Fitting a nanobody to the helical surface of HicA

This site on the bacterial toxin HicA poses a problem of mixed chemistry. Its helices present leucine, isoleucine and tyrosine side chains close to histidines, acidic groups and the backbone at both ends of the chain. Covering nonpolar surface generally helps two proteins associate, but polar groups pay for any water they lose unless they find new partners.

The target sequence is: MNIDGLKNPKNVKFEDLLKICIHYFGKPRITGSHHIFKTPWKGDPRINIQKDGKMAKPYQVKMVLRALEKLEEKHGS

The starting binder, a nanobody (VHH), is: EVQLVESGGGVVQPGGSLRLSCAASGFDFSFYSMSWVRQAPGKGPEWVSFIFFLGKEIRYADSVKGRFTISRDNSKNTLYLQMNSLRPEDTALYYCAKPKSPTGTEFDLLSSQGTLVTVSS

A model of the two together, with the target as the first chain:
Amino acid sequence: MNIDGLKNPKNVKFEDLLKICIHYFGKPRITGSHHIFKTPWKGDPRINIQKDGKMAKPYQVKMVLRALEKLEEKHGS
Amino acid sequence: EVQLVESGGGVVQPGGSLRLSCAASGFDFSFYSMSWVRQAPGKGPEWVSFIFFLGKEIRYADSVKGRFTISRDNSKNTLYLQMNSLRPEDTALYYCAKPKSPTGTEFDLLSSQGTLVTVSS
């Protein structure tokens, strides 16, 4: 599983996205189909992911990538 | 089992260039920030460069800025260090290092043998 795959949001399996989110943000809170992750900042981006068949929803993949970019910026400074 | 294998070291004259490689296995390489650390004879370890997991943020020690370039190829699980304008003080054993956690900056310096770079006339 390669994190660069998030740059192609239409081709991301849900289980792969889930592993990535758990790795960086820890255990999700599960409500219905939603897997909701805490972030170390207030507001956006927020992390909420759901299955679309075997795949993740592309807009949620984009939001995860934005969150990872923000996490990198905070550690980069 | 985590493995980091450095290569590309050697003996070069001042002003020369070398490209170091670090082949990674046994973990999800693309998930981790990676660094190069060096240890000169009789000295403690010195951090050289750091590249974050998305590769957007890159940091260098002041002593190597403008001369060294860190990069990564996540498809090959490989970390690189391009070293230009080498100086005698760059002589050291070079290690790649993986942080203990994905967001941590604490590195395990004893995970590999390193690759020796000697800059001498």
């Amino acid at each position: 599983m390669n994190i660069d795959g998030l740059k192609n949001p239409k081709n991301v399996k849900f289980e792969d996205l889930l592993k990535i989110c758990i790795h960086y943000f820890g255990k999700p809170r599960i409500t219905g189909s939603h897997h909701i992750f805490k972030t170390p900042w207030k507001g956006d981006p927020r992390i909420n992911i759901q299955k679309d068949g075997k795949m993740a929803k592309p807009y949620q993949v984009k939001m995860v990538l934005r969150a990872l970019e923000k996490l990198e910026e905070k550690h980069g400074s | 089992e985590v493995q980091l294998v450095e290569s590309g070291g050697g003996v070069v004259q001042p002003g020369g260039s070398l490209r170091l490689s670090c082949a990674a296995s046994g973990f999800d390489f693309s998930f981790y920030s990676m660094s190069w650390v060096r240890q000169a004879p009789g000295k403690g370890p010195e951090w050289v460069s750091f590249i974050f997991f998305l590769g957007k943020e890159i940091r260098y020690a002041d002593s190597v800025k403008g001369r060294f370039t860190i990069s990564r190829d996540n498809s090959k699980n490989t970390l690189y260090l391009q070293m230009n304008s080498l100086r005698p003080e760059d002589t050291a054993l070079y290690y790649c290092a993986k942080p203990k956690s994905p967001t941590g900056t604490e590195f395990d310096l004893l995970s590999s043998q390193g690759t020796l770079v000697t800059v001498s006339s």

Every structure and binding outcome described here comes from a predictive model, and none is measured. Residues are numbered sequentially along each chain, without an antibody numbering scheme. Mutations always belong to the binder, mostly to its recognition loops, CDR1, CDR2 and CDR3. Each candidate is made from, and compared with, the best design so far, called the parent.

What happens with S30A/E57I, which puts nonpolar side chains in CDR1 and CDR2?

Result: The pair is computed to be unfavorable, and the parent stays. Binder Ser30 had rested against target Asn2 and Ile3 and hydrogen bonded to the Ile3 backbone, while binder Glu57 had met target Glu72 and Gly76. The candidate cannot be placed reliably. Losing the serine hydroxyl may matter, but the two mutations cannot be judged separately.

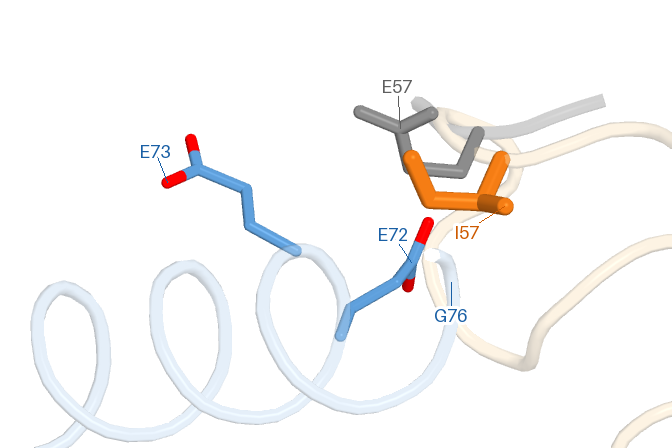
E57I beside target Glu72, Glu73 and Gly76, with the old side chain in gray, the new one in orange and target residues in blue. Here and below, any dashes link polar atoms that lie close in one sampled model; some don't hold up in repeat predictions, and the text doesn't count them.

How does R59H, just past CDR2, compare?

Result: It is computed to be neutral and is not kept. Histidine preserves the arginine's hydrogen bond to the backbone of target Gly76 but gives up the packing against that residue. The long, charged side chain appears dispensable.

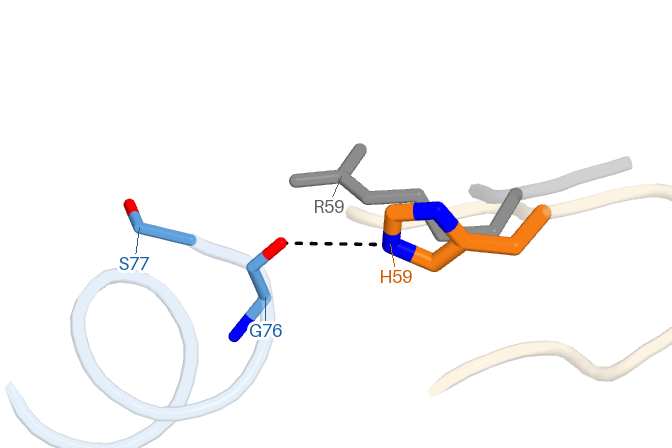
R59H with target Gly76 and Ser77.

What do the lysines of S30K/F52K do?

Result: Together they are computed to be unfavorable and are dropped. In the parent, Ser30 fits against the start of the target chain, and Phe52 lies on target Glu72, His75 and Gly76. Positive charge might seem suited to this acidic neighborhood, but no dependable binding arrangement emerges to show which lysine is at fault.

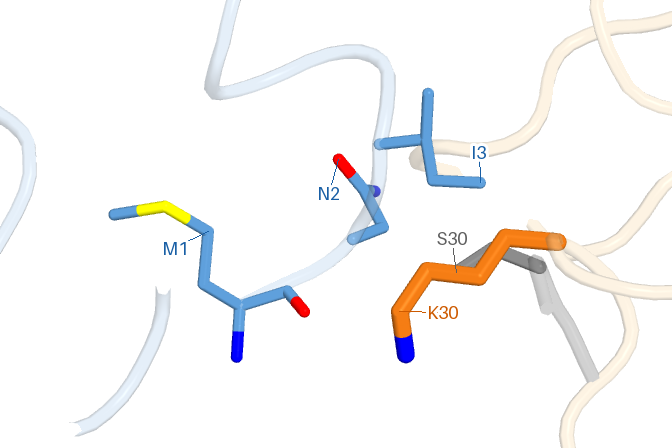
S30K near target Met1, Asn2 and Ile3.

What follows when F31L trades a CDR1 ring for a branched side chain?

Result: The mutation is computed to be favorable, and this candidate becomes the parent. Phenylalanine had touched target Met1, Ile3, Ile20 and His23. Leucine keeps Ile3 and His23, along with the backbone hydrogen bond to target Tyr24. Binder Ser30 gains a hydrogen bond to the backbone of target Met1, while binder Lys56 stops packing against target Glu69. A smaller nonpolar residue may let the loop settle more comfortably.

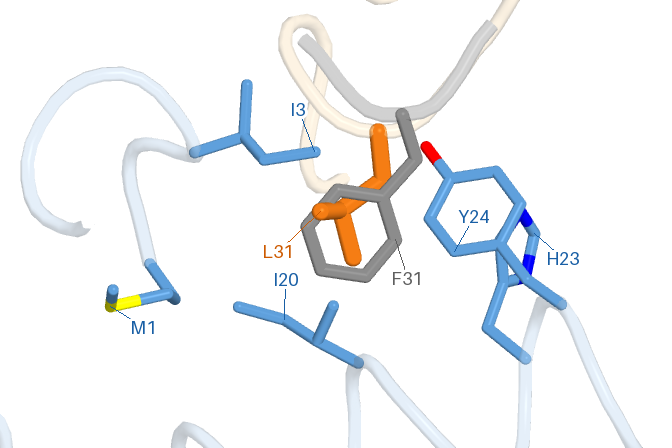
F31L among target Met1, Ile3, Ile20, His23 and Tyr24.

And if L31D puts an acid at the same position?

Result: The computed effect is unfavorable, so leucine stays. Aspartate retains the backbone bond to target Tyr24 and touches Met1 and His23, but leaves Ile3. Binder Ser30 also loses its packing with target Asn2 and Ile3, and binder Asn74 its hydrogen bond to target Asp4. A carboxylate is probably a poor cover for the nonpolar isoleucine.

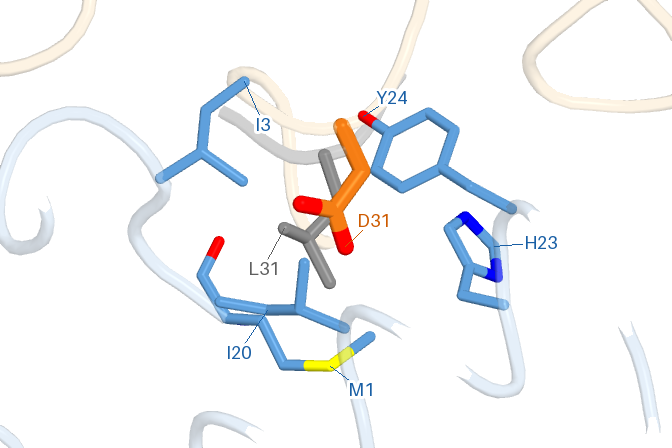
L31D with target Met1, Ile3, His23 and Tyr24.

What is the effect of removing a CDR2 charge with K56L?

Result: The prediction is essentially unchanged, and the parent keeps lysine. The salt bridge to target Glu69 disappears, but leucine leans on target Glu72 and maintains the backbone hydrogen bond to it. The new packing may offset the lost charge pair, or that pair may contribute little.

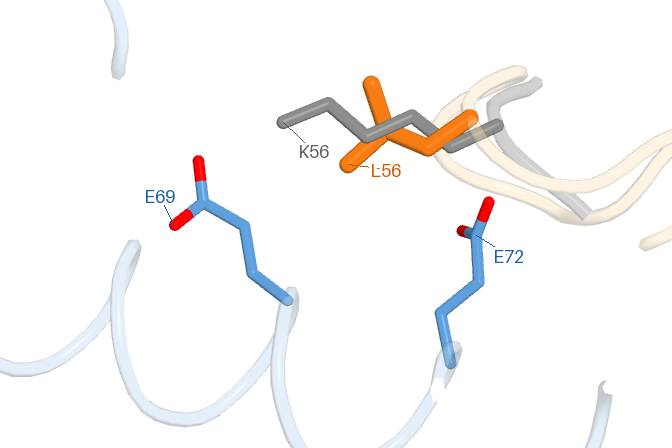
K56L beside target Glu69 and Glu72.

How does E57Q/P102A, spanning CDR2 and CDR3, fare?

Result: This pair is computed to be favorable, and both mutations carry forward. Binder Gln57 repeats the glutamate's contacts with target Glu72 and Gly76. Binder Pro102 has no consistent contact in this parent, whereas Ala102 sits against target His23 and Tyr24. Less repulsion near Glu72 and better CDR3 packing are both plausible, but neither is tested alone.

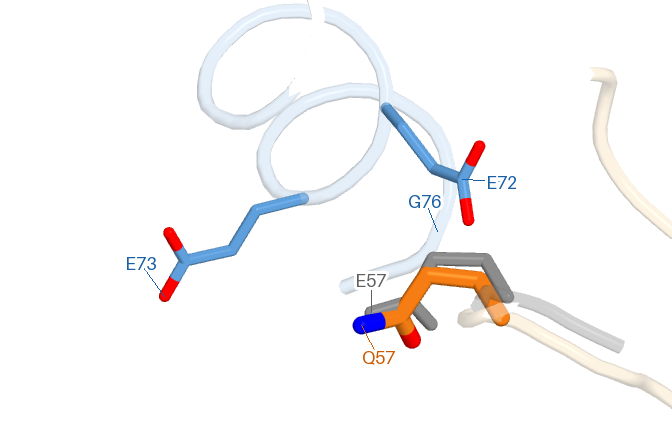
E57Q alongside target Glu72, Glu73 and Gly76.

What does F53I do in CDR2?

Result: It is computed to be strongly unfavorable and is discarded. The parent's Phe53 spans target Tyr24, Leu68, Leu71 and Glu72, reaching from one helix to another. With isoleucine, the binder has no trustworthy placement. Its shorter, branched shape presumably cannot replace the broad ring.

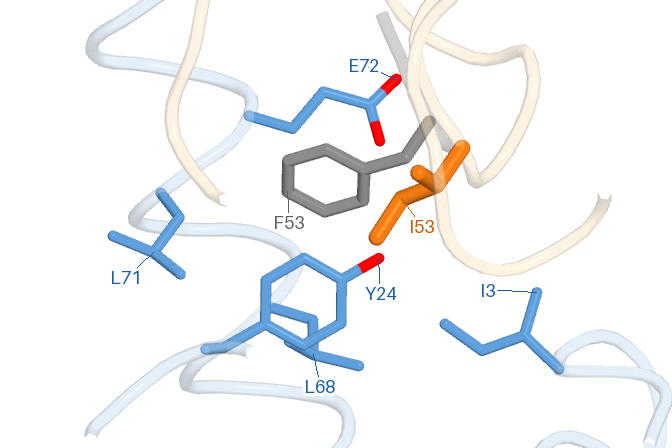
F53I amid target Ile3, Tyr24, Leu68, Leu71 and Glu72.

What if S30Q lengthens a polar side chain in CDR1?

Result: The computed outcome is strongly unfavorable, and serine remains. In the parent, it hydrogen bonds to the backbone of target Met1 and Ile3 and nestles against Asn2 and Ile3. The glutamine complex is too uncertain to interpret. An amide can also form hydrogen bonds, but it probably reaches too far for such a close approach.

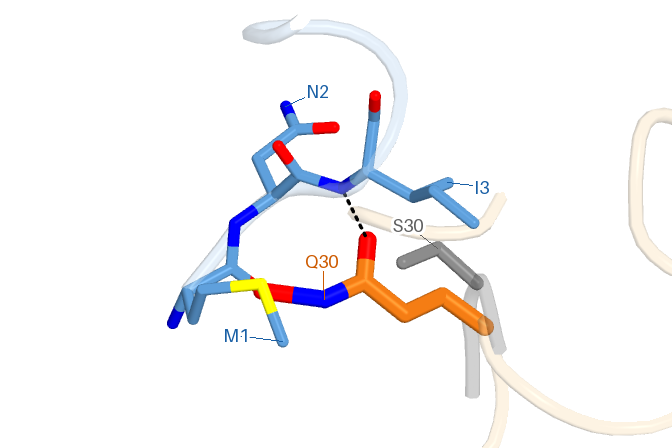
S30Q next to target Met1, Asn2 and Ile3.

What comes of L31Y/L109D?

Result: The combination is computed to be unfavorable, leaving the parent in place. Binder Tyr31 touches target Ile3, Ile20 and His23 and hydrogen bonds to the Met1 backbone, but lacks leucine's packing against target Tyr24. Binder Asp28 and Ser30 lose their own bonds to Met1, although Asp28 gains a salt bridge with target Lys19. Binder position 109 makes no lasting target contact before or after. The ring may displace CDR1, though an indirect cost from Asp109 cannot be excluded.

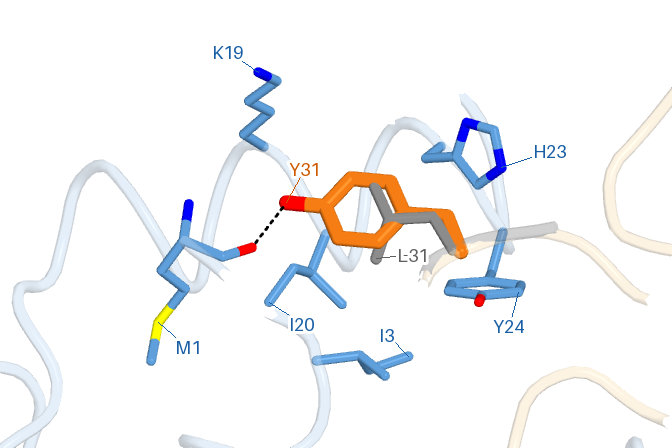
L31Y with target Met1, Ile3, Lys19, Ile20, His23 and Tyr24.

How does the binder respond to F52V/L54D in CDR2?

Result: The pair is computed to be roughly neutral and is not adopted. The binder, however, docks differently. Its Phe52 had covered target Glu72, His75 and Gly76, and its Leu54 had touched target Ile3, Leu68, Glu69 and Glu72. Now Val52 meets target Phe25, and Asp54 forms a salt bridge with target Lys38. The tie therefore does not show that the original site accepts these residues.

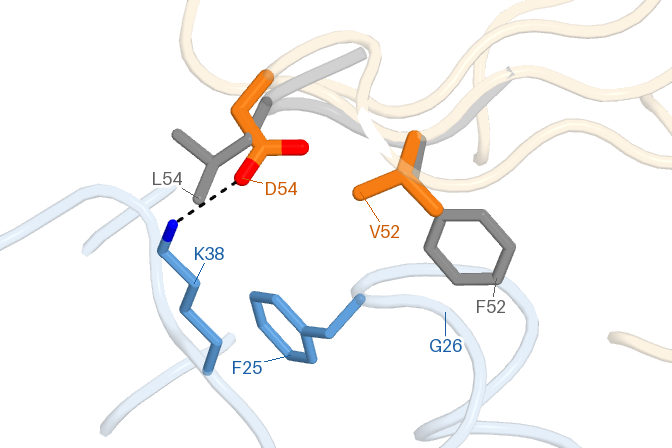
F52V/L54D with target Phe25, Gly26 and Lys38, the old binder superimposed on the new pose.

What about F52S on its own?

Result: This mutation is computed to be strongly favorable and enters the parent. Serine gives up the ring's contacts with target His75 and Gly76, stays against Glu72 and adds a hydrogen bond to it. The backbone of binder Gly55 also bonds to Glu72, as that of binder Lys56 lets go. Binder Asp28 loses its bond to target Met1, and binder Phe53 its contact with target Leu71. A small hydroxyl partner probably suits the glutamate well enough to outweigh these losses.

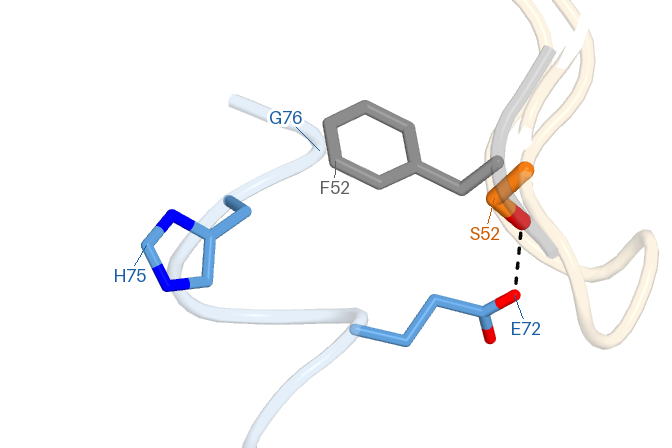
F52S beside target Glu72, His75 and Gly76.

Does T103L in CDR3 make a difference?

Result: No appreciable change is computed, so threonine stays. Both side chains lie against target Leu71 and His75, and binder Asp28 regains its hydrogen bond to the backbone of target Met1. The extra nonpolar bulk finds no new partner.

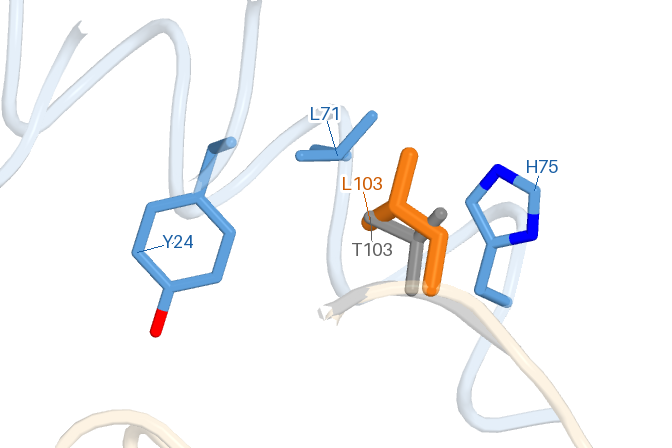
T103L near target Tyr24, Leu71 and His75.

What happens when F53V/G55Y redistributes bulk within CDR2?

Result: The candidate is computed to be unfavorable and is set aside. Binder Val53 touches target Ile3 and makes a backbone bond to Glu72, but loses the ring's packing with target Tyr24, Leu68 and Glu72. Binder Tyr55 only grazes target Asp4 and Glu72, without glycine's backbone bond. Binder Lys56 shifts from target Glu69 to Glu72, while binder Leu54 and Gln57 lose packing with target Ile3 and Glu72, respectively. Either mutation could drive this rearrangement.

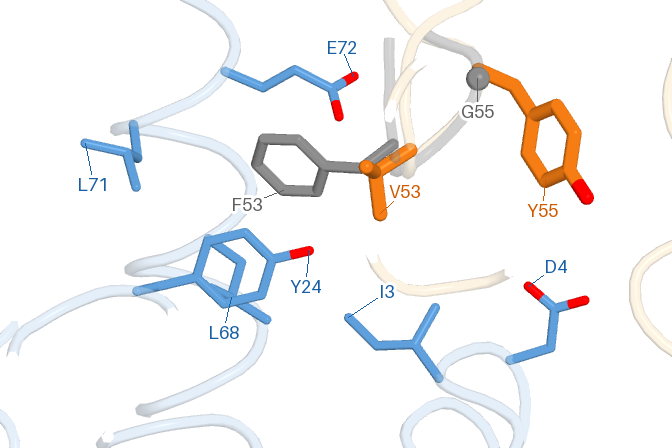
F53V/G55Y among target Ile3, Asp4, Tyr24, Leu68 and Glu72.

How does the single mutation F53L turn out?

Result: Leucine is computed to be strongly unfavorable here, and phenylalanine is retained. The parent's ring rests on target Tyr24, Leu68 and Glu72, whereas the candidate yields no credible complex. As with isoleucine, nonpolar character alone seems insufficient.

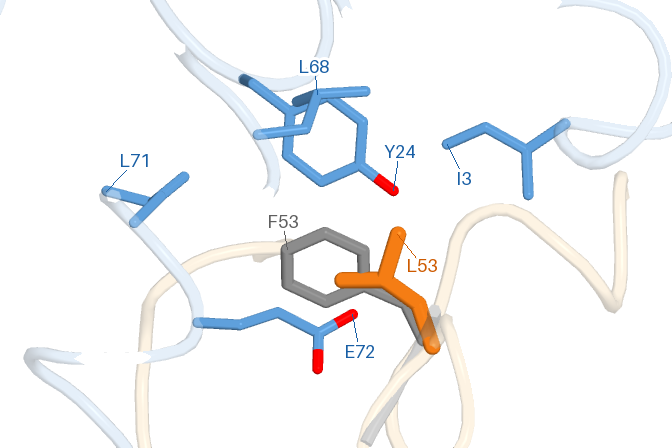
F53L with target Tyr24, Leu68, Leu71 and Glu72.

What does an amide do in CDR1, as in L31N?

Result: A strongly unfavorable effect is computed, and the parent stands. Its Leu31 covers target Ile3, His23 and Tyr24, while the asparagine candidate cannot be positioned with confidence. The side chains are similar in size, which suggests that polarity is the difficulty. The contacts do not explain why the penalty exceeds that of aspartate in an earlier parent.

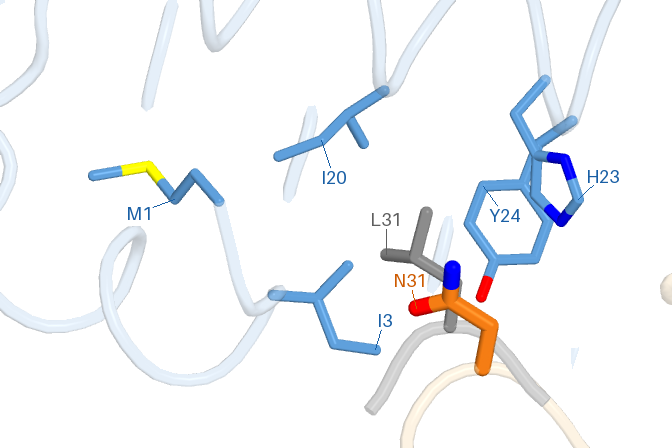
L31N near target Ile3, Ile20, His23 and Tyr24.

And an amide in CDR3, with T103N?

Result: This is computed to be neutral and is not carried forward. Asparagine keeps the contact with target Leu71, loses His75 and hydrogen bonds to the backbone of target Tyr24. Binder Asp28 again bonds to target Met1. The position appears to accept polar and nonpolar residues alike.

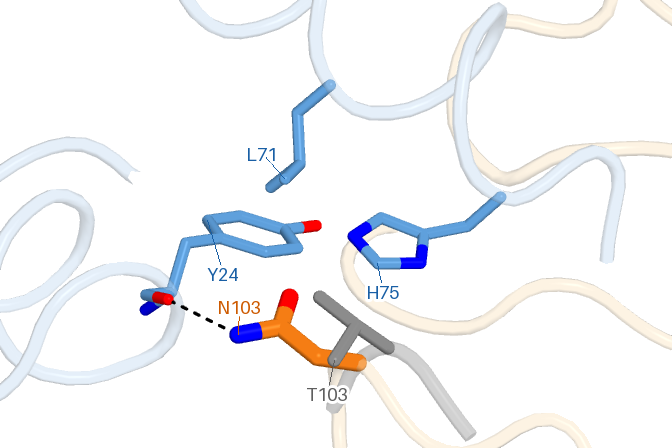
T103N beside target Tyr24, Leu71 and His75.

What does L31D/A102V do across CDR1 and CDR3?

Result: The pair is computed to be strongly unfavorable and is not retained. The parent's Leu31 and Ala102 both press against target His23 and Tyr24, and with both replaced no reliable pose is found. Aspartate was already unfavorable alone. Valine may add crowding, but the parent has changed since then, so its share is uncertain.

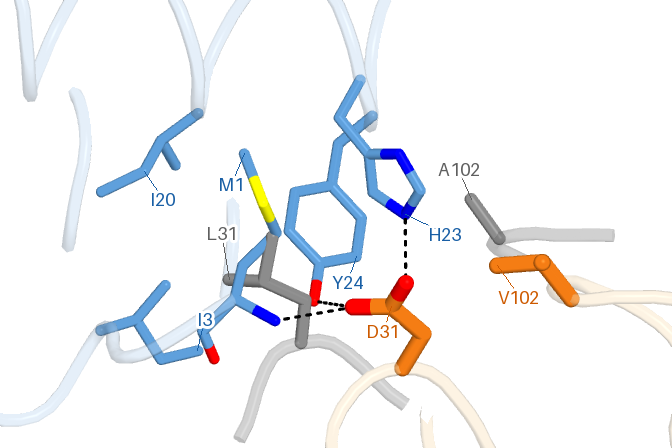
L31D/A102V with target Ile3, Ile20, His23 and Tyr24.

What if F53R brings a positive charge to CDR2?

Result: Arginine is computed to be strongly unfavorable, and the parent is unchanged. No convincing arrangement replaces the ring's contacts with target Tyr24, Leu68 and Glu72. Although arginine could in principle pair with the glutamate, it probably fits the adjoining nonpolar surface poorly.

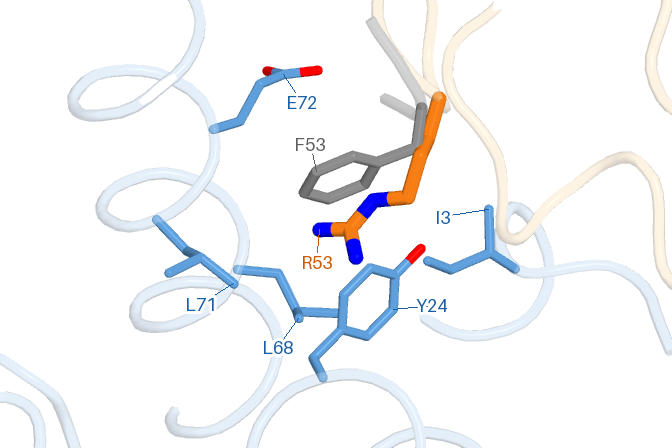
F53R, overlaid on the parent's pose, with target Tyr24, Leu68, Leu71 and Glu72.

The best design overall carries F31L/F52S/E57Q/P102A. It is computed to be strongly favorable relative to the start, and its interface is predicted with confidence.

Its sequence is: EVQLVESGGGVVQPGGSLRLSCAASGFDFSLYSMSWVRQAPGKGPEWVSFISFLGKQIRYADSVKGRFTISRDNSKNTLYLQMNSLRPEDTALYYCAKPKSATGTEFDLLSSQGTLVTVSS

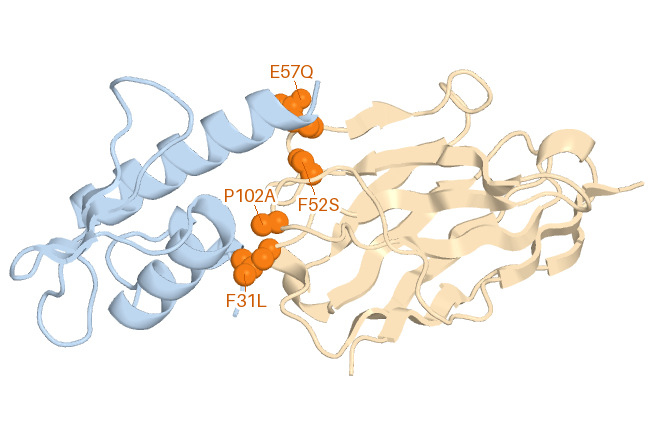
The whole final complex, with the target in pale blue, the binder in pale orange and side chains that differ from the start as orange spheres.

What, then, does HicA want from a binder? The predictions favor phenylalanine at binder position 53, against target Tyr24 and Leu68, and a moderately sized nonpolar residue, leucine, at binder position 31, over target Ile3, His23 and Tyr24. Binder Leu54 extends this cover to target Leu65 and Leu68, though it is never varied alone. Around that center they favor small side chains: binder Ser30 bonding to the target's N-terminal backbone, and binder Ser52 bonding to target Glu72. Binder Gln57 and Ala102 are favored as a pair, while binder positions 56, 59 and 103 tolerate the replacements tried.

For predicted binding, the things to avoid are aliphatic or charged substitutes for the binder's Phe53, small polar or acidic residues at position 31, and a longer side chain at position 30. Rings are no general remedy, since the predictions prefer leucine to phenylalanine at position 31 and, by a wide margin, serine to phenylalanine at position 52.